The target is the ThiamineS protein from Thermincola.

Target sequence: MTIGKVTVYFCPPLNSITKKEKLDIPVEENIKLIDLEEHLIKQFPALANLSIKHIYYVIGDKSVSNREFLINAGEKVKLLFPMYGG

Starting binder: SDEEADEAAEEIPEAYRESLRDIAETAEDPERAIRKFQKLADEAFAYGVYNKTDKSDEEVVEELEREYGIELSDRNKRKLERLVSVFKRYLAAQ

Folding the sequences together gives this model.
């Protein structure tokens, strides 16, 4: 039995908040974006100090805002704070 | 308030871009100066997220310089202090 993973990348300045460049989350088949978000806030409570509308999720080549979006095992998710840095 | 948060959010990219442009135009070694500035800016934002504190902008920058062993020119230190004030406004509005 093999459990897959979703890899989350924390783009600056988020990586300075989490103290990680990336995080692997074990996933059997998929995870909803809303559940991933809850997992990240639980693990990194400091992220809750930022406005949720200012954190963007990029999966593959596209920005995703649908909280019901299914992220498959093997996919990479970038977290961005695009107002930062210009 | 949502209005204050949105206004502060618009200020961050403006202040940050202005600082980087100035460093690129004035620093003797722009690539290195920009890397130092960006590193401390990242850590200053993270510091504000964890520490909604009464420390002055100058104190925050000086502590980060010591912690990370990075010295900014007086010019760039003042720019970072200004950026820290913008970060604080954004974070306080959350």
């Amino acid at each position: 039995m093999t459990i897959g993973k979703v890899t989350v990348y924390f783009c600056p300045p988020l990586n300075s908040i989490t103290k990680k460049e990336k995080l692997d989350i074990p996933v059997e088949e998929n995870i909803k974006l809303i559940d991933l978000e809850e997992h990240l806030i639980k693990q990194f409570p400091a992220l809750a100090n930022l406005s949720i509308k200012h954190i963007y999720y990029v999966i593959g080549d596209k920005s995703v805002s649908n909280r019901e979006f299914l992220i498959n095992a093997g996919e990479k998710v970038k977290l961005l704070f695009p107002m930062y840095g210009g | 308030s949502d209005e204050e948060a949105d206004e502060a959010a618009e200020e961050i990219p403006e202040a940050y871009r202005e600082s980087l442009r100035d460093i690129a135009e004035t620093a003797e070694d722009p690539e290195r100066a920009i890397r130092k500035f960006q590193k401390l800016a990242d850590e200053a934002f993270a510091y504000g997220v964890y520490n909604k504190t009464d420390k002055s902008d100058e104190e925050v920058v000086e502590e980060l310089e010591r912690e990370y062993g990075i010295e900014l020119s007086d010019r760039n230190k003042r720019k970072l202090e200004r950026l820290v004030s913008v970060f604080k406004r954004y974070l306080a509005a959350q």

All structures and binding outcomes here are computed predictions, with no affinity measurements behind them.

## Design 1: p.Ala41Asp

Binder Ala41, in helix 2, makes a backbone hydrogen bond to target Tyr84. Consider p.Ala41Asp: relative to the starting binder, our first working design, predicted affinity is sharply lowered. No reliable pose emerges, but a carboxylate may be costly to bury here.

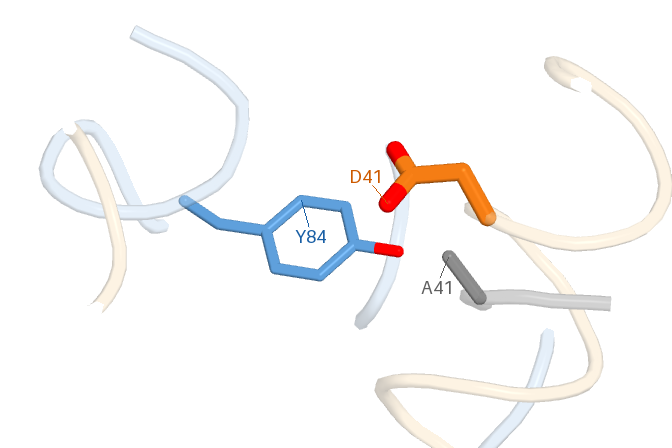
p.Ala41Asp overlaid on the earlier pose near target Tyr84, with the old side chain gray, the new one orange and target residues blue. These views use one predicted model apiece and draw its polar contacts as dashes; a bond that most other predictions lack is treated as absent in the text.

## Design 2: p.Ala9Gly

Binder Ala9, in helix 1, rests against target Met83. The p.Ala9Gly variant is predicted to be less able to bind. Its placement is uncertain; glycine probably sacrifices both a nonpolar contact and helix stability.

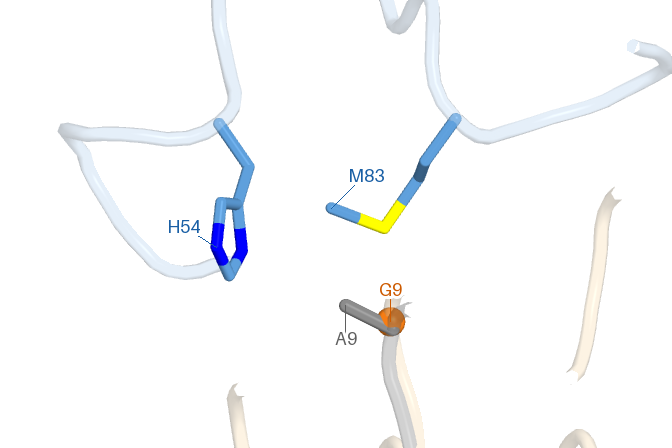
p.Ala9Gly on the earlier pose, near target His54 and Met83.

## Design 3: p.Ala46Ile

Binder Ala46, in helix 2, lies against target Ser16 and Ile17. Once p.Ala46Ile is made, the binder is expected to grip more loosely than the working design. The pose is unresolved, though a branched side chain plausibly crowds this spot.

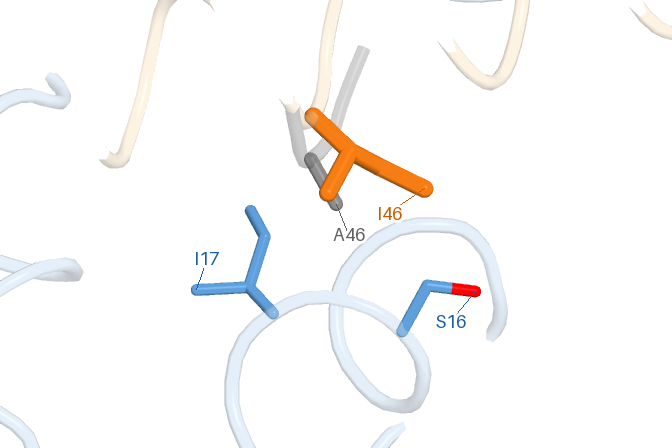
p.Ala46Ile beside target Ser16 and Ile17.

## Design 4: p.Phe87Met/p.Tyr90Arg

In binder helix 4, Phe87 contacts target Tyr84, while Tyr90 hydrogen-bonds to target His54 and packs against His54, Phe81 and Met83. With both mutations, predicted affinity decreases. No dependable pose results, and losing either ring could be responsible.

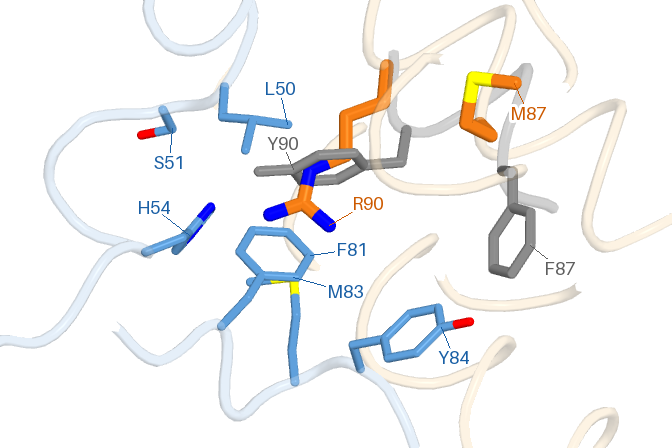
p.Phe87Met/p.Tyr90Arg on the earlier pose, near target His54, Phe81, Met83 and Tyr84.

## Design 5: p.Tyr90Arg

Now binder Tyr90, the partner of target His54, Phe81 and Met83, changes alone. After p.Tyr90Arg, computed affinity is much lower than the working design's, again without a trustworthy pose. A flexible cation probably replaces the ring poorly on this largely nonpolar patch. Why the double mutant suffers less is unexplained.

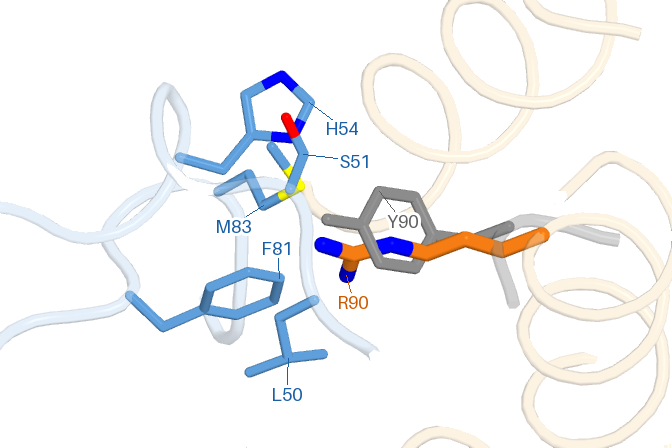
p.Tyr90Arg on the earlier pose, near target His54, Phe81 and Met83.

## Design 6: p.Glu43His/p.Val49Leu

In binder helix 2, Glu43 hydrogen-bonds to target Ser16 and forms a salt bridge with Lys19. Binder Val49 contacts target Ile17 and Ala46, with a backbone hydrogen bond to Asn49. For predicted binding, the pair is strongly detrimental. With no credible pose, lost charge and added bulk both remain suspects.

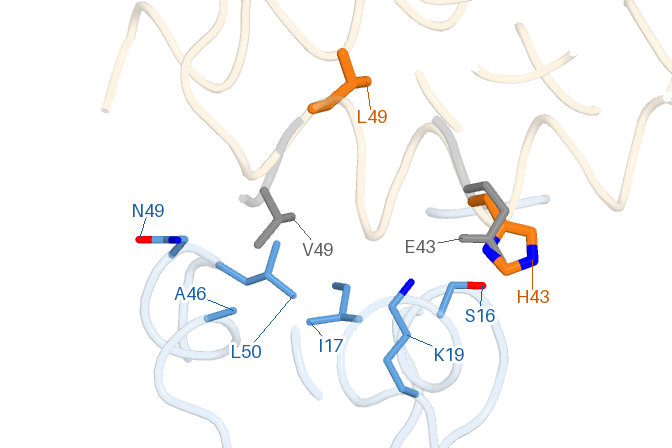
p.Glu43His/p.Val49Leu on the earlier pose, near target Ser16, Ile17, Lys19, Ala46 and Asn49.

## Design 7: p.Ala9Phe/p.Gln38Lys

Binder Ala9 contacts target Met83, and binder Gln38, in helix 2, grazes target Tyr84. Consider this pair: predicted affinity is greatly raised, and it becomes the working design.

Phe9 packs against target His54, Phe81 and Pro82, whereas Lys38 makes no persistent contact. Nearby contacts shift: binder Ile12 trades target Tyr84 for Phe81, and binder Pro13 trades target Met83 for Gly85. A ring covering a patch beyond alanine's reach is the likelier explanation, although neither mutation is tested alone.

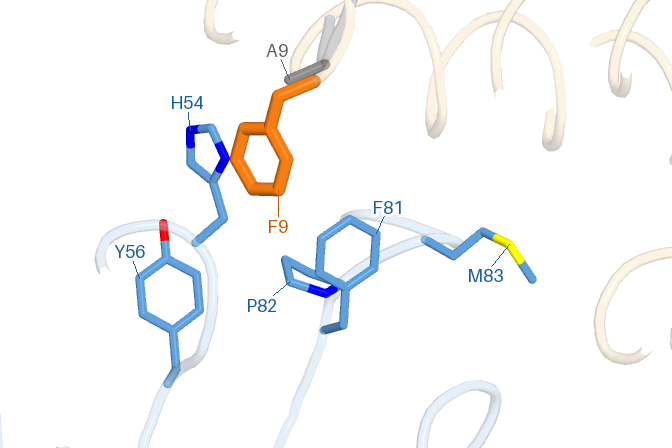
p.Ala9Phe beside target His54, Phe81, Pro82 and Met83.

## Design 8: p.Asp42Glu/p.Phe45Tyr

In binder helix 2, Asp42 rests on target Pro13, and Phe45 sits among target Pro13, Ile17, Leu50 and Phe81. This variant is thought to be far less able to bind. It has no convincing pose. A hydroxyl may be unwelcome in that hydrophobic cluster, or the longer acid may not fit.

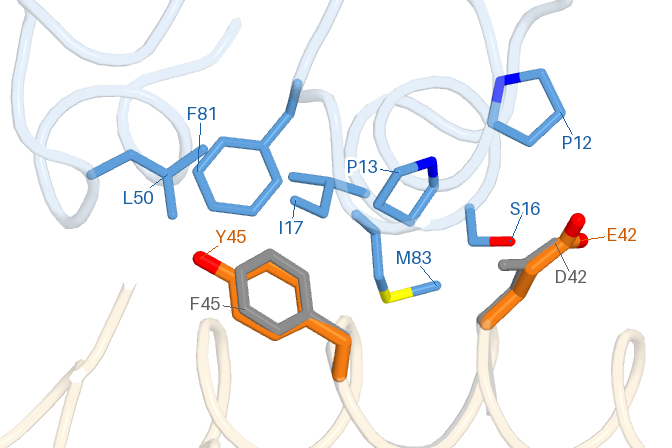
p.Asp42Glu/p.Phe45Tyr on the earlier pose, near target Pro13, Ile17, Leu50 and Phe81.

## Design 9: p.Ala5Tyr

Binder Ala5, in helix 1, just brushes target His54. Once p.Ala5Tyr is made, the modelled grip is much looser than the working design's.

Tyr5 hydrogen-bonds to the backbone of target Ser51 and packs against Ser51, Lys53 and His54. However, binder Asp6 loses its hydrogen bond to target His54, binder Phe9 leaves target Pro82, and binder Ile12 leaves target Phe81. The ring seems to gain its contacts by displacing more valuable ones.

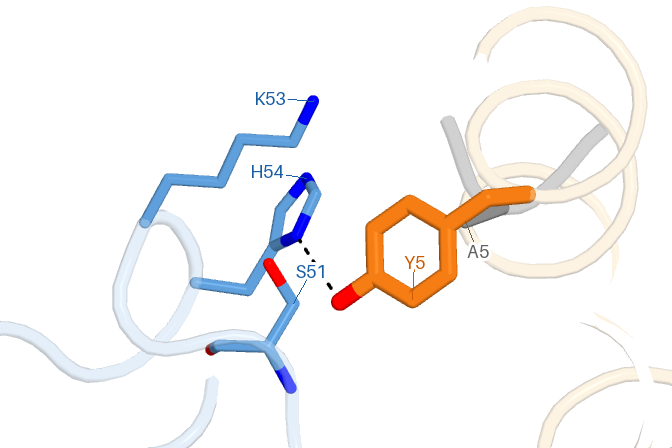
p.Ala5Tyr beside target Ser51, Lys53 and His54.

## Design 10: p.Arg17Leu/p.Asp42Pro

Binder Arg17, in helix 1, skims target Tyr84, Gly85 and Gly86, while binder Asp42 contacts target Pro13. With this variant, predicted affinity decreases steeply. No pose can be trusted. Proline may distort helix 2, but Leu17 could also contribute.

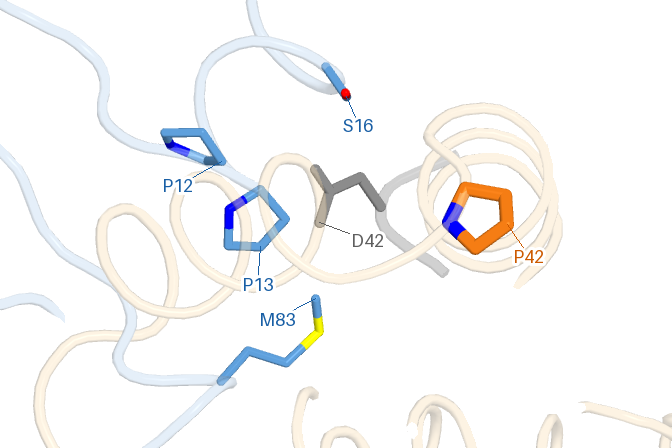
p.Asp42Pro on the earlier pose, near target Pro12, Pro13, Ser16 and Met83.

## Design 11: p.Phe9Tyr/p.Glu43Met

Binder Phe9 covers target His54, Phe81 and Pro82, and binder Glu43 hydrogen-bonds to target Ser16. After these mutations, expected affinity is lower. Tyr9 keeps target His54 and Phe81 but loses Pro82, and Met43 only grazes target Ser16. Either loss could account for the decline.

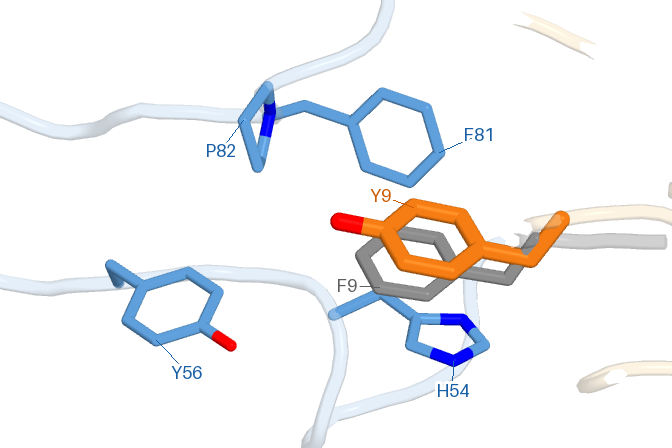
p.Phe9Tyr beside target His54, Phe81 and Pro82.

## Design 12: p.Leu20Ile/p.Ala41Phe

Binder Leu20, in helix 1, has no lasting target contact, and binder Ala41 lightly touches target Met83. For modelled binding, the pair is highly detrimental and leaves no reliable pose. Together with p.Ala41Asp, this suggests little room at position 41, though Ile20 might disturb the binder's fold.

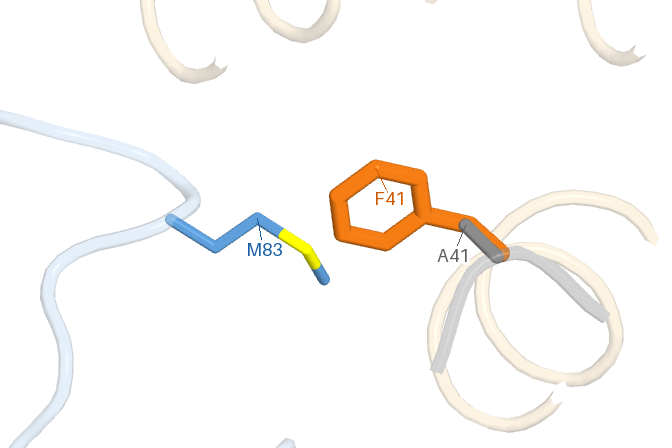
p.Ala41Phe on the earlier pose, near target Met83.

## Design 13: p.Ile12Met/p.Tyr50Asp

Binder Ile12, in helix 1, contacts target Phe81 and Met83. Binder Tyr50, in helix 2, lies against target Ile17 and Ala46 and hydrogen-bonds to the Ile17 backbone. Consider replacing both: predicted affinity is lowered.

Met12 keeps both partners and binder Pro13 gains target Tyr84, but Asp50 disengages. The loss of tyrosine's reach and nonpolar surface is the more probable cause.

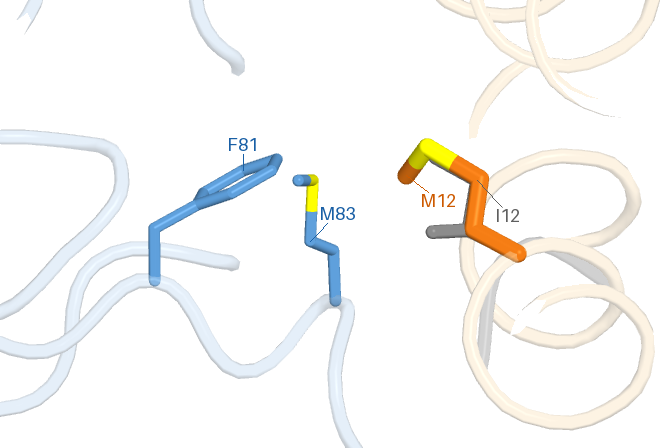
p.Ile12Met beside target Phe81 and Met83.

## Design 14: p.Pro13Gln

Binder Pro13, in helix 1, contacts target Gly85. The p.Pro13Gln variant is predicted to be better able to bind, and becomes the working design.

Gln13 hydrogen-bonds to the backbone of target Pro82 and packs along Met83, Tyr84 and Gly85. Binder Asp2 gains a salt bridge with target Lys53 and binder Arg17 a hydrogen bond to the target Tyr84 backbone, while binder Ile12 loses target Phe81. Glutamine probably suits this loop because its amide can satisfy exposed backbone, which proline cannot do.

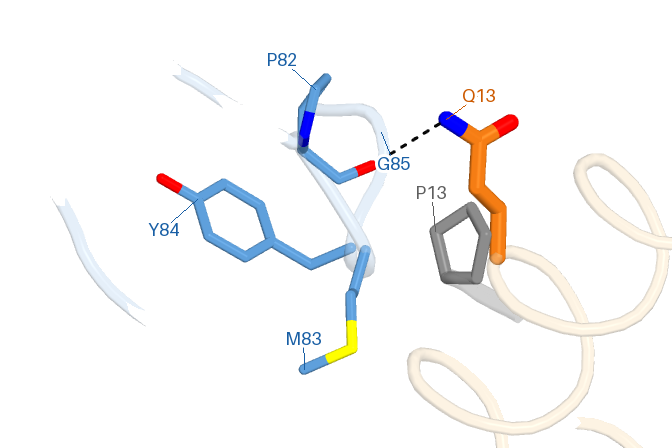
p.Pro13Gln beside target Pro82, Met83, Tyr84 and Gly85.

## Design 15: p.Ala5Asn/p.Glu43Tyr

Binder Ala5 grazes target His54, and binder Glu43 hydrogen-bonds to target Ser16. Once both are changed, the binder is expected to hold more loosely. Asn5 gains a hydrogen bond to target Ser51, but Tyr43 scarcely reaches target Ser16. The new bond may not repay the lost one, or asparagine may itself be unfavorable.

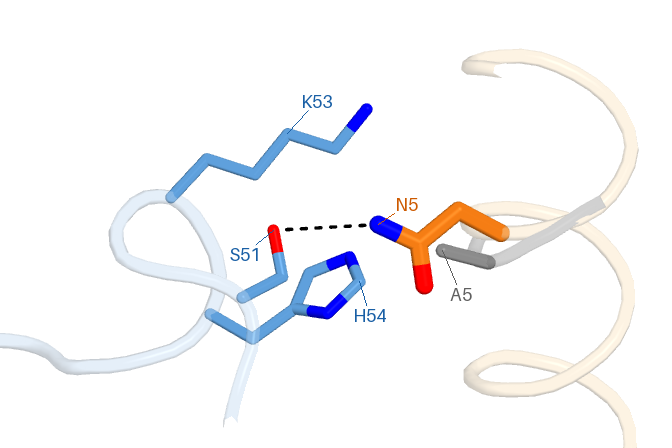
p.Ala5Asn beside target Ser51, Lys53 and His54.

## Design 16: p.Val49Gln

Binder Val49 now packs against target Ile17, Ala46 and Asn49. With p.Val49Gln, computed affinity decreases. Gln49 retains target Ile17 and hydrogen-bonds to Asn49 but loses Ala46, and binder Phe45 loses target Met83. Compact nonpolar packing seems worth more here than a polar contact.

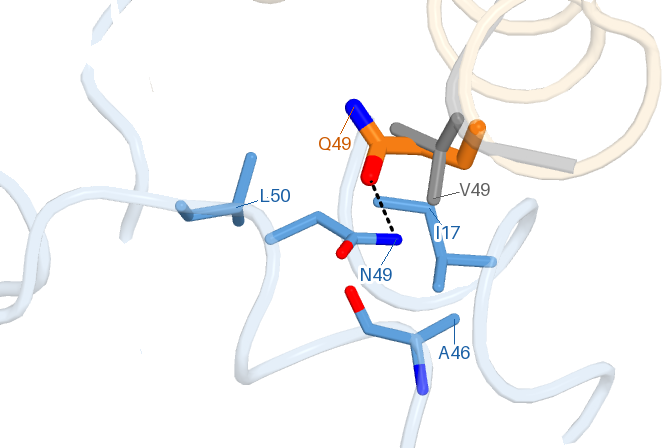
p.Val49Gln beside target Ile17, Ala46, Asn49 and Leu50.

## Design 17: p.Asp42Leu/p.Glu43Ala

Binder Asp42 contacts target Pro13, and binder Glu43 hydrogen-bonds to target Ser16. After both mutations, predicted affinity is far lower.

Leu42 spreads over target Pro12, Pro13 and Met83, while Ala43 makes no stable contact. Despite some gains elsewhere, binder Asp2 loses its salt bridge to target Lys53, and binder Ile12 and Gln13 leave target Met83. Leucine may push helix 1 aside, compounding the lost hydrogen bond.

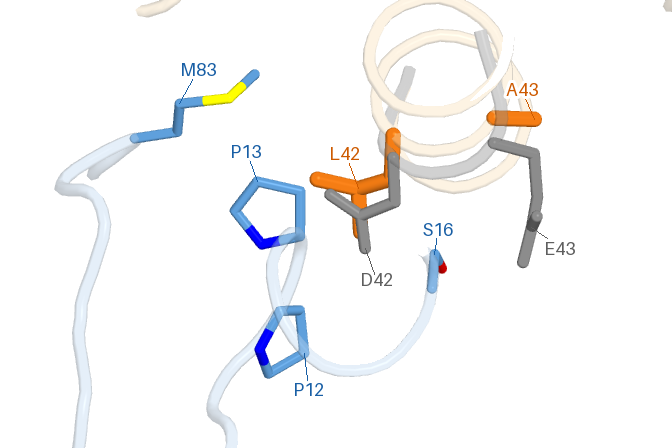
p.Asp42Leu/p.Glu43Ala beside target Pro12, Pro13, Ser16 and Met83.

## Design 18: p.Ala5Ser/p.Tyr16Phe

In binder helix 1, Ala5 brushes target His54, and Tyr16 now packs against target Met83 and Tyr84. For predicted binding, this pair is beneficial, and both mutations are kept.

Ser5 lightly touches target Ser51, Lys53 and His54, and Phe16 keeps tyrosine's partners. Binder Asp42 gains a hydrogen bond to target Tyr84, while binder Arg17 loses one to that residue's backbone. These modest shifts do not clearly explain the gain or assign it to either mutation.

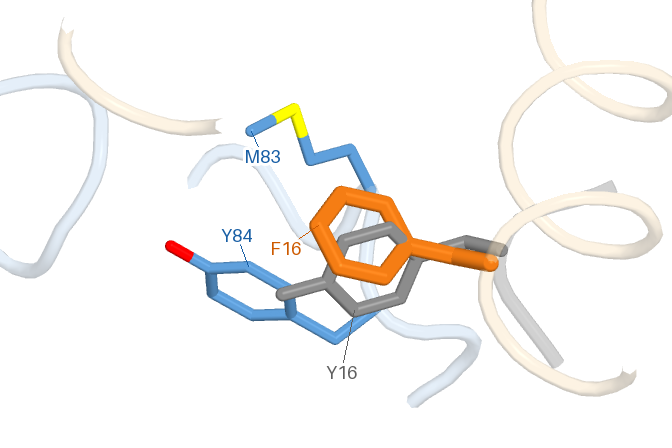
p.Tyr16Phe beside target Met83 and Tyr84.

## What the target wants

The best design overall is design 18, carrying p.Ala5Ser/p.Ala9Phe/p.Pro13Gln/p.Tyr16Phe/p.Gln38Lys. It is predicted to bind far better than the starting binder, with a confidently modelled interface.

Final binder: SDEESDEAFEEIQEAFRESLRDIAETAEDPERAIRKFKKLADEAFAYGVYNKTDKSDEEVVEELEREYGIELSDRNKRKLERLVSVFKRYLAAQ

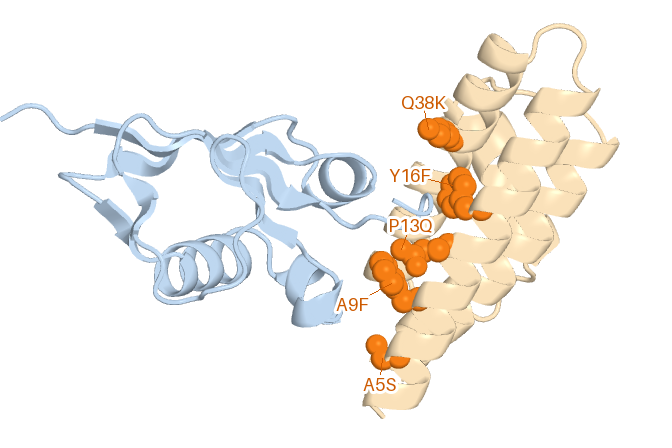
The final complex, target pale blue and binder pale orange, with side chains that differ from the start as orange spheres.

The predictions favor aromatic cover for two adjoining target patches. Binder Phe9 and Tyr90 meet target His54 and Phe81, while binder Phe45 and Tyr50, with compact Ala46 and Val49, surround target Ile17. Along the target loop from Pro82 to Gly85, they favor binder Gln13 for backbone hydrogen bonding, with Ile12, Phe16 and Phe87 against target Met83.

Acidic residues complete the modelled interface: binder Asp2 and Asp6 pair with target Lys53, binder Asp42 with target Tyr84, and binder Glu43 with target Ser16. Every design replacing Asp42 or Glu43 fares worse, though always alongside a second mutation.

The predictions favor keeping binder positions 5, 41 and 46 small. They argue against glycine at 9, glutamine at 49 and arginine at 90, and against adding contacts that displace those already in place.